# Side-chain swaps in a minibinder against a MarR family regulator

The target was a DNA-binding transcriptional regulator of the MarR family, from Actinomycetes.

Target sequence: MTVNNSDNSPEPVAGPANDLGVLISTLYRAFERELWQALAERGFADLGARHGSVLAHLRPEGVRAVELSRASGQHKQIVGTIVDELEALGYVERRPDPGDRRAKLVVPTERGIAQRAAAAEVITAYERRQTELLGPERFAQFRAALRELTDAARSAD

Its binding site was mostly helical, with a small nonpolar patch among polar and charged side chains. The binder was a 66-residue helical miniprotein.

Starting binder: MTEEEMRKVFEKFFKSYYKSLKADGLQTEKDRLYFVDIFDLVWKSIEKQGFDTEEELLDFLRQVFN

The two are predicted to dock like this:
């Protein structure tokens, strides 16, 4: 049966397939697969989902590992392992923080910057496709609502 | 702890964690490959850090997985 995606369609009572957590994880996994596959096609096949939490939070001037851990929600030791892998693959390097000698900054290399630009292009294309699917107004509303919910979740931590 | 001791503790912990996710309907073949990747990542972190006691390792795992 073709699913009727109109607002007047009866919706089933919430169940496992339709609960919010399942919907969020399903959408995220689909986004994640498309992102890494597209990046692989652009010459970044040595990266995968495990690296995304660090790569997503890098800045050109560098980021401390503590900030990467906080921003990603991942344990500092796990982040350290990811950074080690990214450094070995040539995407980042560790440099001393000029503001605190005991700290290191994780700084993207030229390859890391190129990957970030490619990821931005892939994500823009993904959002364009979602906009085509939902229409610009509905996608904008969805994005705004998602932003509000994620901001609230970060403040509750 | 020895590497073998840490591996045994982690494997037991991860098996229990994975089973709890299966009860929530999160297991498919694609999800299995995702959990293999998580297992490898966390094991590399355990191997690098080392732990003196089982309780210290379990505390780390509880922080990592929740």
């Amino acid at each position: 049966m073709t699913v009727n995606n109109s607002d007047n369609s009866p919706e089933p009572v919430a169940g496992p397939a339709n609960d919010l957590g399942v919907l969020i994880s399903t959408l995220y996994r689909a986004f994640e697969r498309e992102l890494w596959q597209a990046l692989a096609e652009r010459g970044f096949a040595d990266l995968g989902a495990r690296h995304g939490s660090v790569l997503a939070h890098l800045r050109p001037e560098g980021v401390r590992a503590v900030e990467l851990s906080r921003a990603s929600g991942q344990h500092k030791q796990i982040v350290g392992t990811i950074v080690d892998e990214l450094e070995a693959l040539g995407y980042v390097e560790r440099r001393p923080d000029p503001g605190d000698r005991r700290a290191k900054l994780v700084v993207p290399t030229e390859r890391g910057i190129a990957q970030r630009a490619a990821a931005a292009e892939v994500i823009t294309a993904y959002e364009r496709r979602q906009t085509e699917l939902l229409g610009p107004e509905r996608f904008a509303q969805f994005r705004a609502a998602l932003r509000e919910l994620t901001d609230a979740a970060r403040s509750a931590d | 702890m020895t590497e073998e001791e840490m591996r045994k503790v982690f494997e037991k912990f991860f098996k229990s964690y994975y089973k709890s996710l299966k009860a929530d309907g999160l297991q498919t073949e694609k999800d299995r490959l995702y959990f293999v990747d998580i297992f490898d990542l966390v094991w590399k972190s355990i191997e690098k850090q080392g732990f003196d006691t089982e309780e210290e390792l379990l505390d780390f795992l509880r922080q990592v997985f929740n």

The binder's second helix supplied most contacts. Its Leu41 lay against target Arg50, Ile78, Thr81 and Ile82. Binder Asp31 formed a salt bridge with target Arg29, Asp37 and Asp40 with Arg50, Lys44 with Glu85, and Lys48 with Asp84. The third helix covered target His75, Gln77 and Ile78.

All structures and changes in binding described here came from computation, not experiment. Each variant was built from and compared with the reference, the best design up to that point.

## V36E

Predicted binding was essentially unchanged by V36E. Neither valine nor glutamate at this second-helix position made a lasting contact with the target, so the added charge apparently had no partner. The starting design remained the reference.

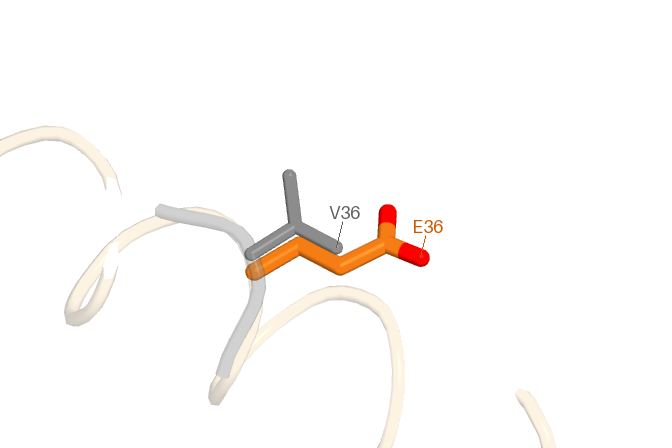
V36E, with the old side chain gray and the new one orange; target residues, blue in other close-ups, were too distant to draw. Here and below, any dashes link polar atoms that lie close in one sampled model; a bond that most other predictions lack is treated as absent in the text.

## Q63E

The swap Q63E left predicted binding about the same. In the third helix, Gln63 had both hydrogen-bonded to target His75 and rested against it. Glutamate kept only the hydrogen bond, and binder Val42 lost contact with target Ile78. These losses seemed to matter little, and the reference stood.

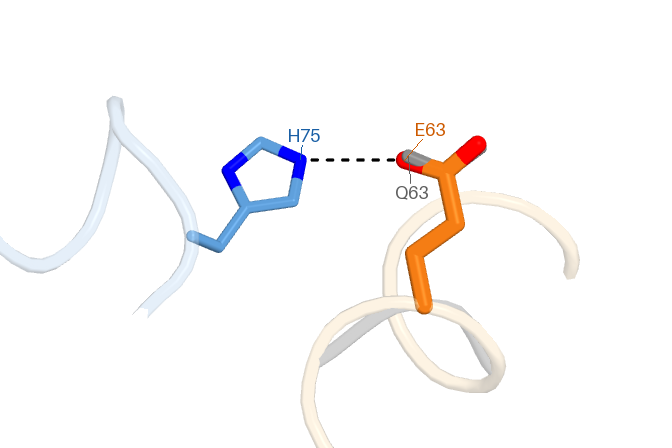
Q63E beside target His75, with the old binder superimposed on the new pose.

## Q49H and F60S

The variant carrying Q49H and F60S was expected to be a far weaker binder and was set aside. Binder Gln49 and Phe60 had both touched target Gln77, with Phe60 also covering His75. The variant could not be placed reliably. Losing a broad aromatic surface was a plausible cause, but the two swaps were not separated.

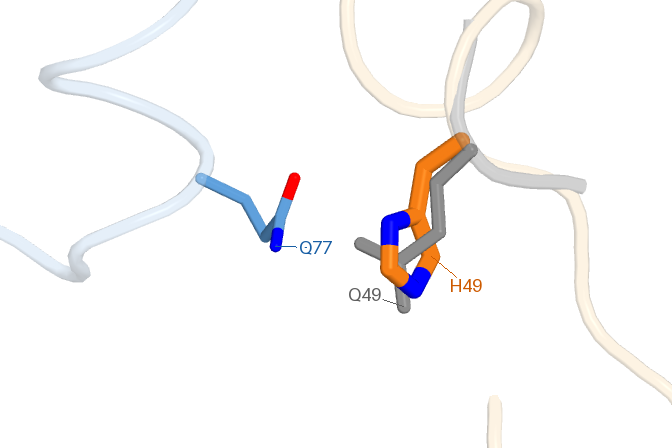
Q49H near target Gln77, with the variant superimposed on the earlier pose.

## S45T

With S45T, predicted binding was improved. Ser45, in the second helix, had hydrogen-bonded to target Thr81. Threonine preserved that bond and added packing against target Gln77 and Ile78, while binder Gln49 gained a hydrogen bond to Gln77. Threonine's extra methyl group probably filled space that serine had left open. This variant became the reference.

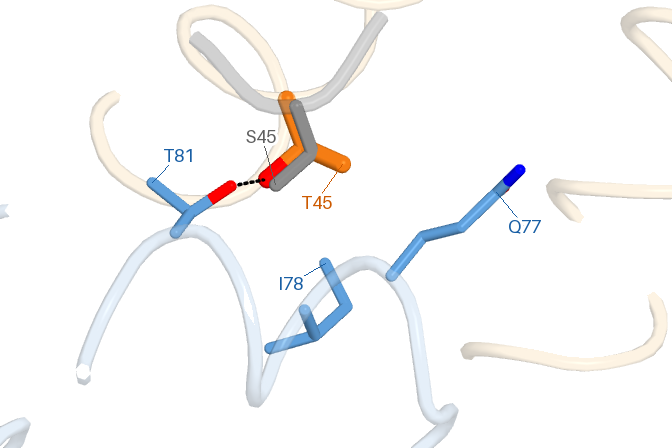
S45T among target Gln77, Ile78 and Thr81.

## D37Y and T45R

Combining D37Y with T45R greatly reduced predicted binding, so neither was kept. No dependable pose emerged. Tyrosine could not replace Asp37's salt bridge to target Arg50, and arginine was probably too long for threonine's niche beside target Ile78. Either might have disrupted the interface.

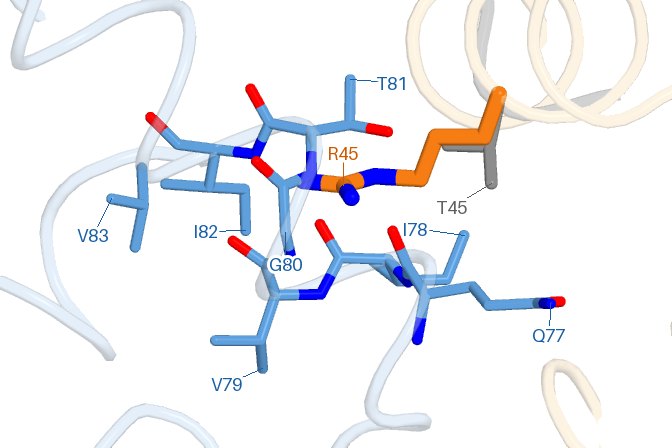
T45R superimposed on the earlier pose, beside target residues Gln77 through Val83.

## K44D and T45S

Predicted binding was sharply reduced by K44D with T45S, and the reference was retained. The binder adopted a different pose, in which Asp44 had no stable partner and Ser45 hydrogen-bonded to target Glu121. Serine had supported the original pose in the starting design, so repulsion between Asp44 and target Glu85 was a reasonable suspect, although K44D was never tested alone.

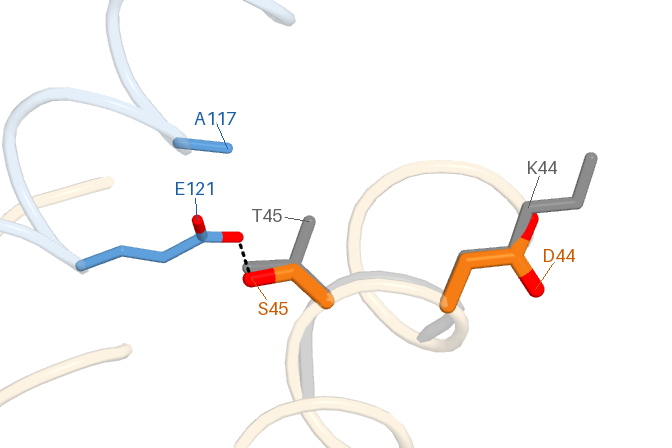
K44D and T45S with target Ala117 and Glu121, the old binder overlaid on the new pose.

## D37E and L41F

The D37E and L41F variant was expected to be a much weaker binder and was dropped. Its position on the target was uncertain. Both swaps preserved chemical character but enlarged side chains that had fitted against target Arg50, suggesting that size mattered at one or both positions.

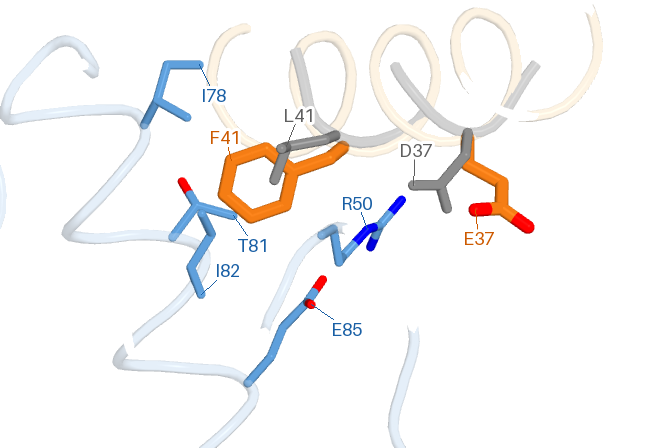
D37E and L41F overlaid on the earlier pose, with target Arg50, Ile78, Thr81, Ile82 and Glu85.

## D24R and V36E

Pairing D24R with V36E improved predicted binding. In the first helix, Asp24 had only grazed target Pro16, and arginine brushed both Pro16 and Val22. Glu36 again made no lasting contact.

The clearer changes lay nearby. Binder Leu26 gained packing against target Val22 and a backbone hydrogen bond to Arg29, and binder Asp31 settled against Arg29, although Lys30 lost its packing against target Arg33. Since V36E alone had been neutral in the starting design, D24R was the likelier contributor, perhaps by adjusting the adjacent loop. Both swaps entered the reference.

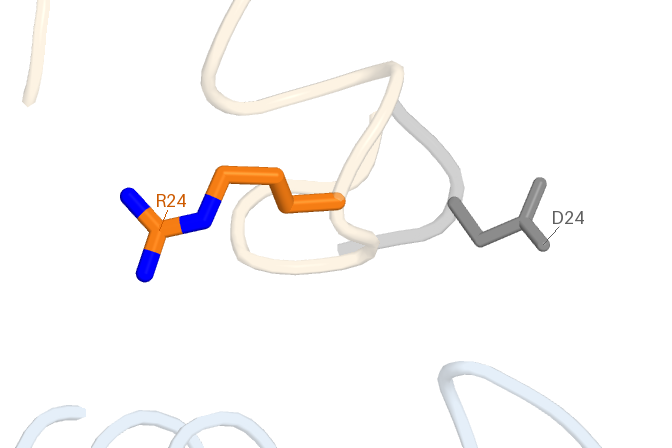
D24R, with the old binder overlaid on the new pose and no target residue near enough to draw.

## V42Y

Predicted binding was reduced by V42Y, which was not kept. Tyrosine touched target Ile78 as valine had, but binder Phe60 lost its packing against Ile78, as did Gln63 against target His75. The larger ring on the second helix may have crowded the third helix away from these partners.

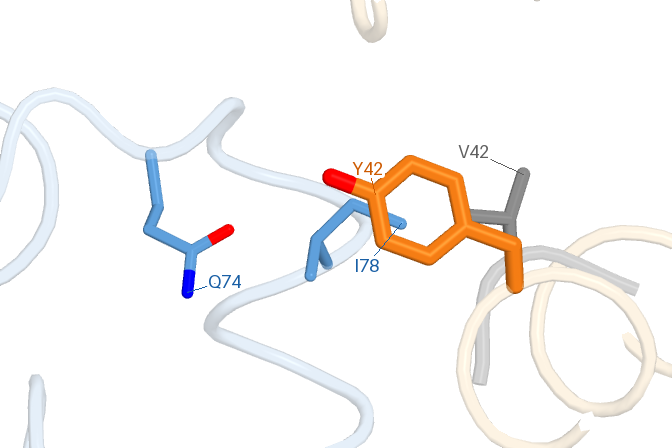
V42Y beside target Gln74 and Ile78.

## F51Y

After F51Y, predicted binding was effectively unchanged. Phe51, in a binder loop, had no persistent target contact, whereas tyrosine hydrogen-bonded to target Gln77. An exposed hydrogen bond often just replaces one with water, which may explain the result. The reference kept phenylalanine.

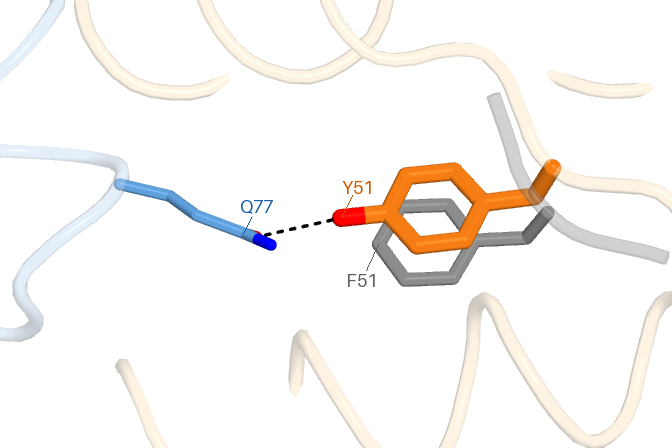
F51Y beside target Gln77.

## D31L, D37P and D40S

Together, D31L, D37P and D40S greatly reduced predicted binding and were discarded. The three aspartates had formed salt bridges with target Arg29, Arg33 and Arg50. The binder now lay differently, and of the new residues only Pro37 reached the target, grazing Glu110. Lost charge pairing and helix distortion by proline were both plausible causes.

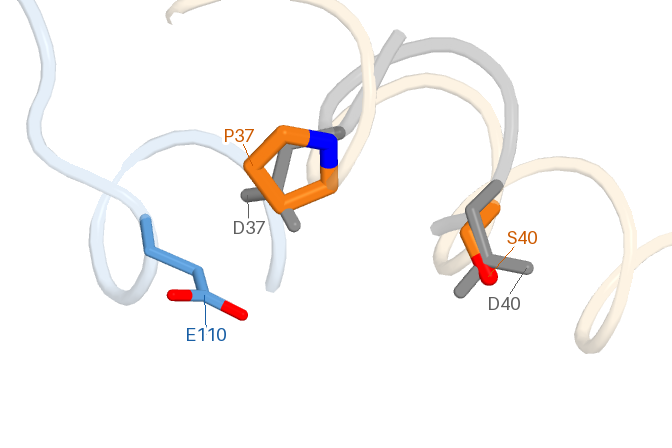
D37P and D40S with target Glu110, the old binder superimposed on the new pose.

## D31W, L41R and T45R

The variant with D31W, L41R and T45R was expected to be a far weaker binder and went no further. In its altered pose, Trp31 met target Pro98, Arg41 lay near the like-charged target Arg95, and Arg45 touched target Ile113 and Ala114. The original site probably could not accommodate two arginines around target Ile78, and Asp31's salt bridges were also gone.

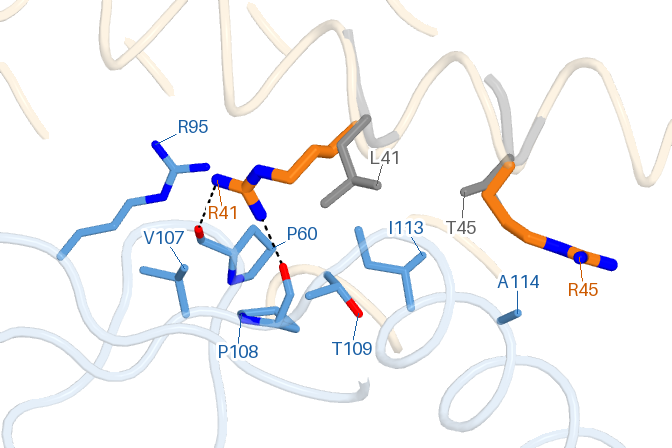
L41R and T45R near target Pro60, Arg95, Pro108, Ile113 and Ala114, with the old binder overlaid on the new pose.

## A23K, T45V and Q49N

Predicted binding was reduced by A23K, T45V and Q49N, leaving the reference in place. Position 23 made no regular target contact before or after. Val45 preserved threonine's packing but lacked the hydroxyl that bonded to target Thr81. The shorter Asn49 kept a hydrogen bond to target Gln77 without the packing, and binder Phe60 lost contact with target Ile78. Any of these losses could have contributed.

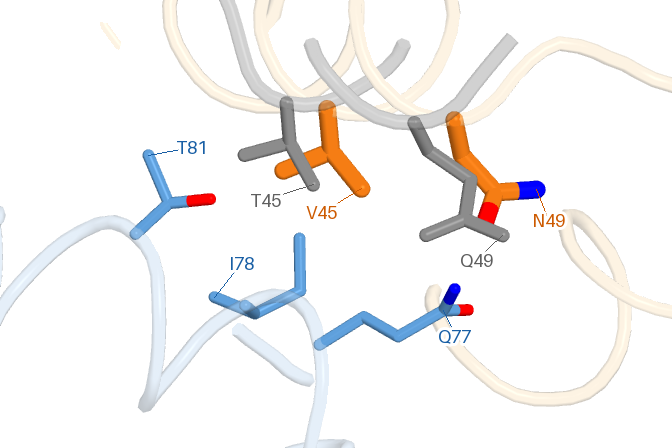
T45V and Q49N with target Gln77, Ile78 and Thr81.

## D31Q and D37W

With D31Q and D37W, predicted binding was greatly reduced, and neither was adopted. The binder moved, bringing Trp37 against target Glu110 and Ile113, with Gln31 just reaching Arg95. Removing acidic partners of target Arg29, Arg33 and Arg50 had again accompanied a new pose, suggesting that these salt bridges helped position the second helix.

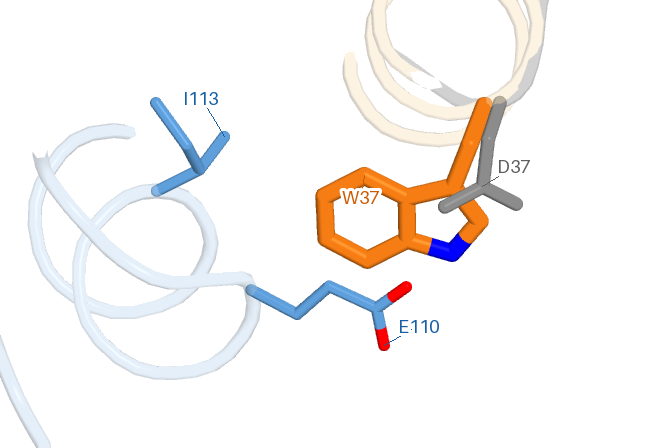
D37W with target Glu110 and Ile113, the old binder superimposed on the new pose.

## Q27Y, L33E and E47K

The variant combining Q27Y, L33E and E47K was expected to be a stronger binder. Loop residue 27 only skimmed target Arg29 as either glutamine or tyrosine, and binder positions 33 and 47 remained without lasting target contacts. Elsewhere, binder Lys30 regained packing against target Arg33, and Asp37 now hydrogen-bonded to the backbone of target Arg50 instead of bonding through its own backbone. The contacts did not clearly explain the gain. All three swaps passed into the reference.

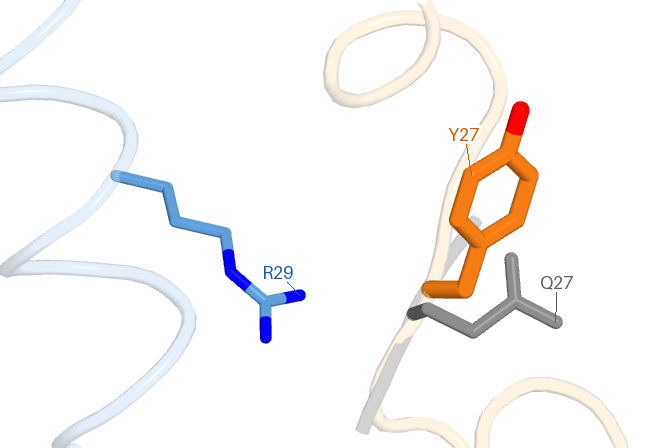
Q27Y beside target Arg29.

## K30E and F60H

The swaps K30E and F60H reduced predicted binding by a large margin and were not retained. Glu30 gained a salt bridge and a backbone hydrogen bond to target Arg33. However, His60 touched only target His75, where phenylalanine had also reached Gln77 and Ile78, and binder Gln63 lost its packing against His75. Poorer third-helix packing may have outweighed the new charge pair.

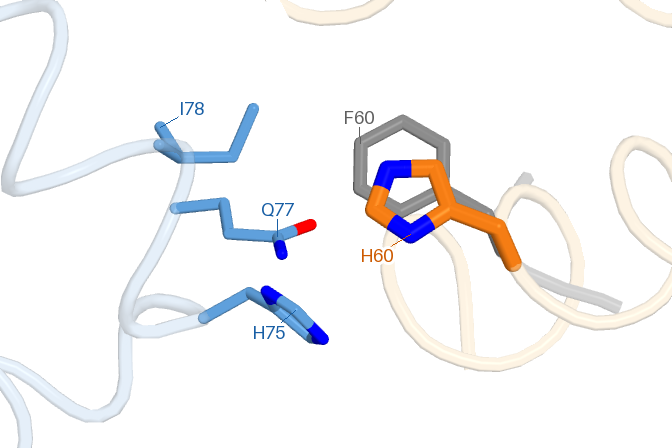
F60H with target His75, Gln77 and Ile78.

## K30D, K44Y and F60A

A variant bearing K30D, K44Y and F60A was expected to be a much weaker binder and was set aside. It had no reliable pose from which to read contacts. Tyr44 lacked the charge to pair with target Glu85, and Ala60 lacked the ring that had covered target His75, Gln77 and Ile78. Both probably hurt, while the effect of Asp30 remained unknown.

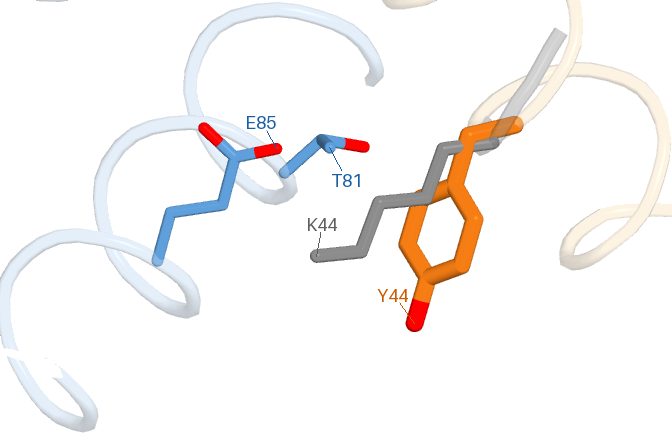
K44Y with target Thr81 and Glu85.

## Y34W, L41Y and K44Y

Predicted binding was greatly reduced by Y34W, L41Y and K44Y, and the reference stood. In a shifted pose, Trp34 added target Tyr28 and Glu32 to the Arg29 and Ala49 contacts made by tyrosine. Tyr41, however, lost leucine's contacts with target Thr81 and Ile82. The salt bridges from binder Lys44 to target Glu85 and from Asp40 to Arg50 also disappeared. The added bulk probably kept the second helix from seating closely.

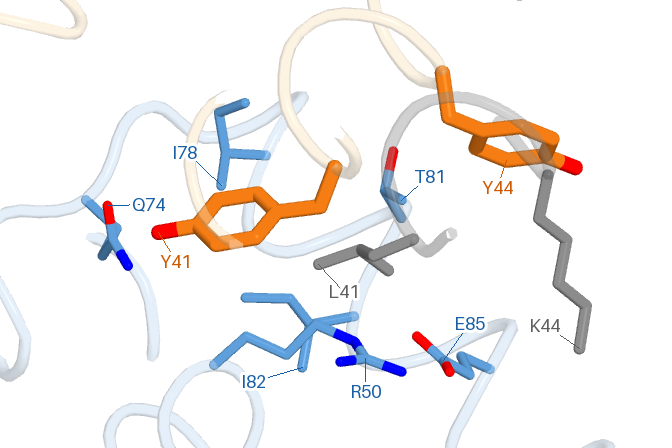
L41Y and K44Y among target Arg50, Gln74, Ile78, Thr81, Ile82 and Glu85.

## The design with D24R, Q27Y, L33E, V36E, S45T and E47K

The highest-ranked design carried these six swaps. It was expected to be a far stronger binder than the starting design, and its interface was modelled with confidence.

Final binder: MTEEEMRKVFEKFFKSYYKSLKARGLYTEKDREYFEDIFDLVWKTIKKQGFDTEEELLDFLRQVFN

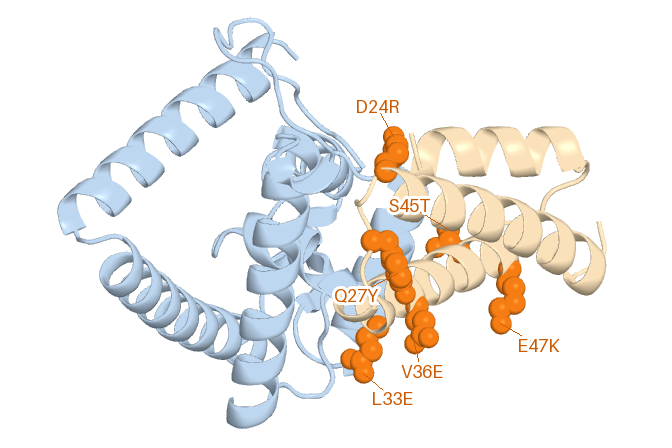
The final complex, with the target pale blue, the binder pale orange and side chains differing from the start shown as orange spheres.

For this target, the predictions favored a closely fitted core around target Ile78: leucine at binder position 41, a compact valine at 42, and phenylalanine at 60, supported by Val64. Position 45 was best served by threonine, which combined packing with a hydrogen bond to target Thr81.

Around that core, they favored complementary charges: aspartates at binder positions 31, 37 and 40 for the target's arginines, and lysines at 44 and 48 for target Glu85 and Asp84. Apart from positions 42 and 45, these preferences rested on combined swaps or on contacts alone. Peripheral positions left more room for useful change. The changes to avoid, according to the predictions, were adding bulk at 41, 42 or 45, replacing Phe60 with a smaller or more polar residue, and removing the second helix's salt bridges to the target.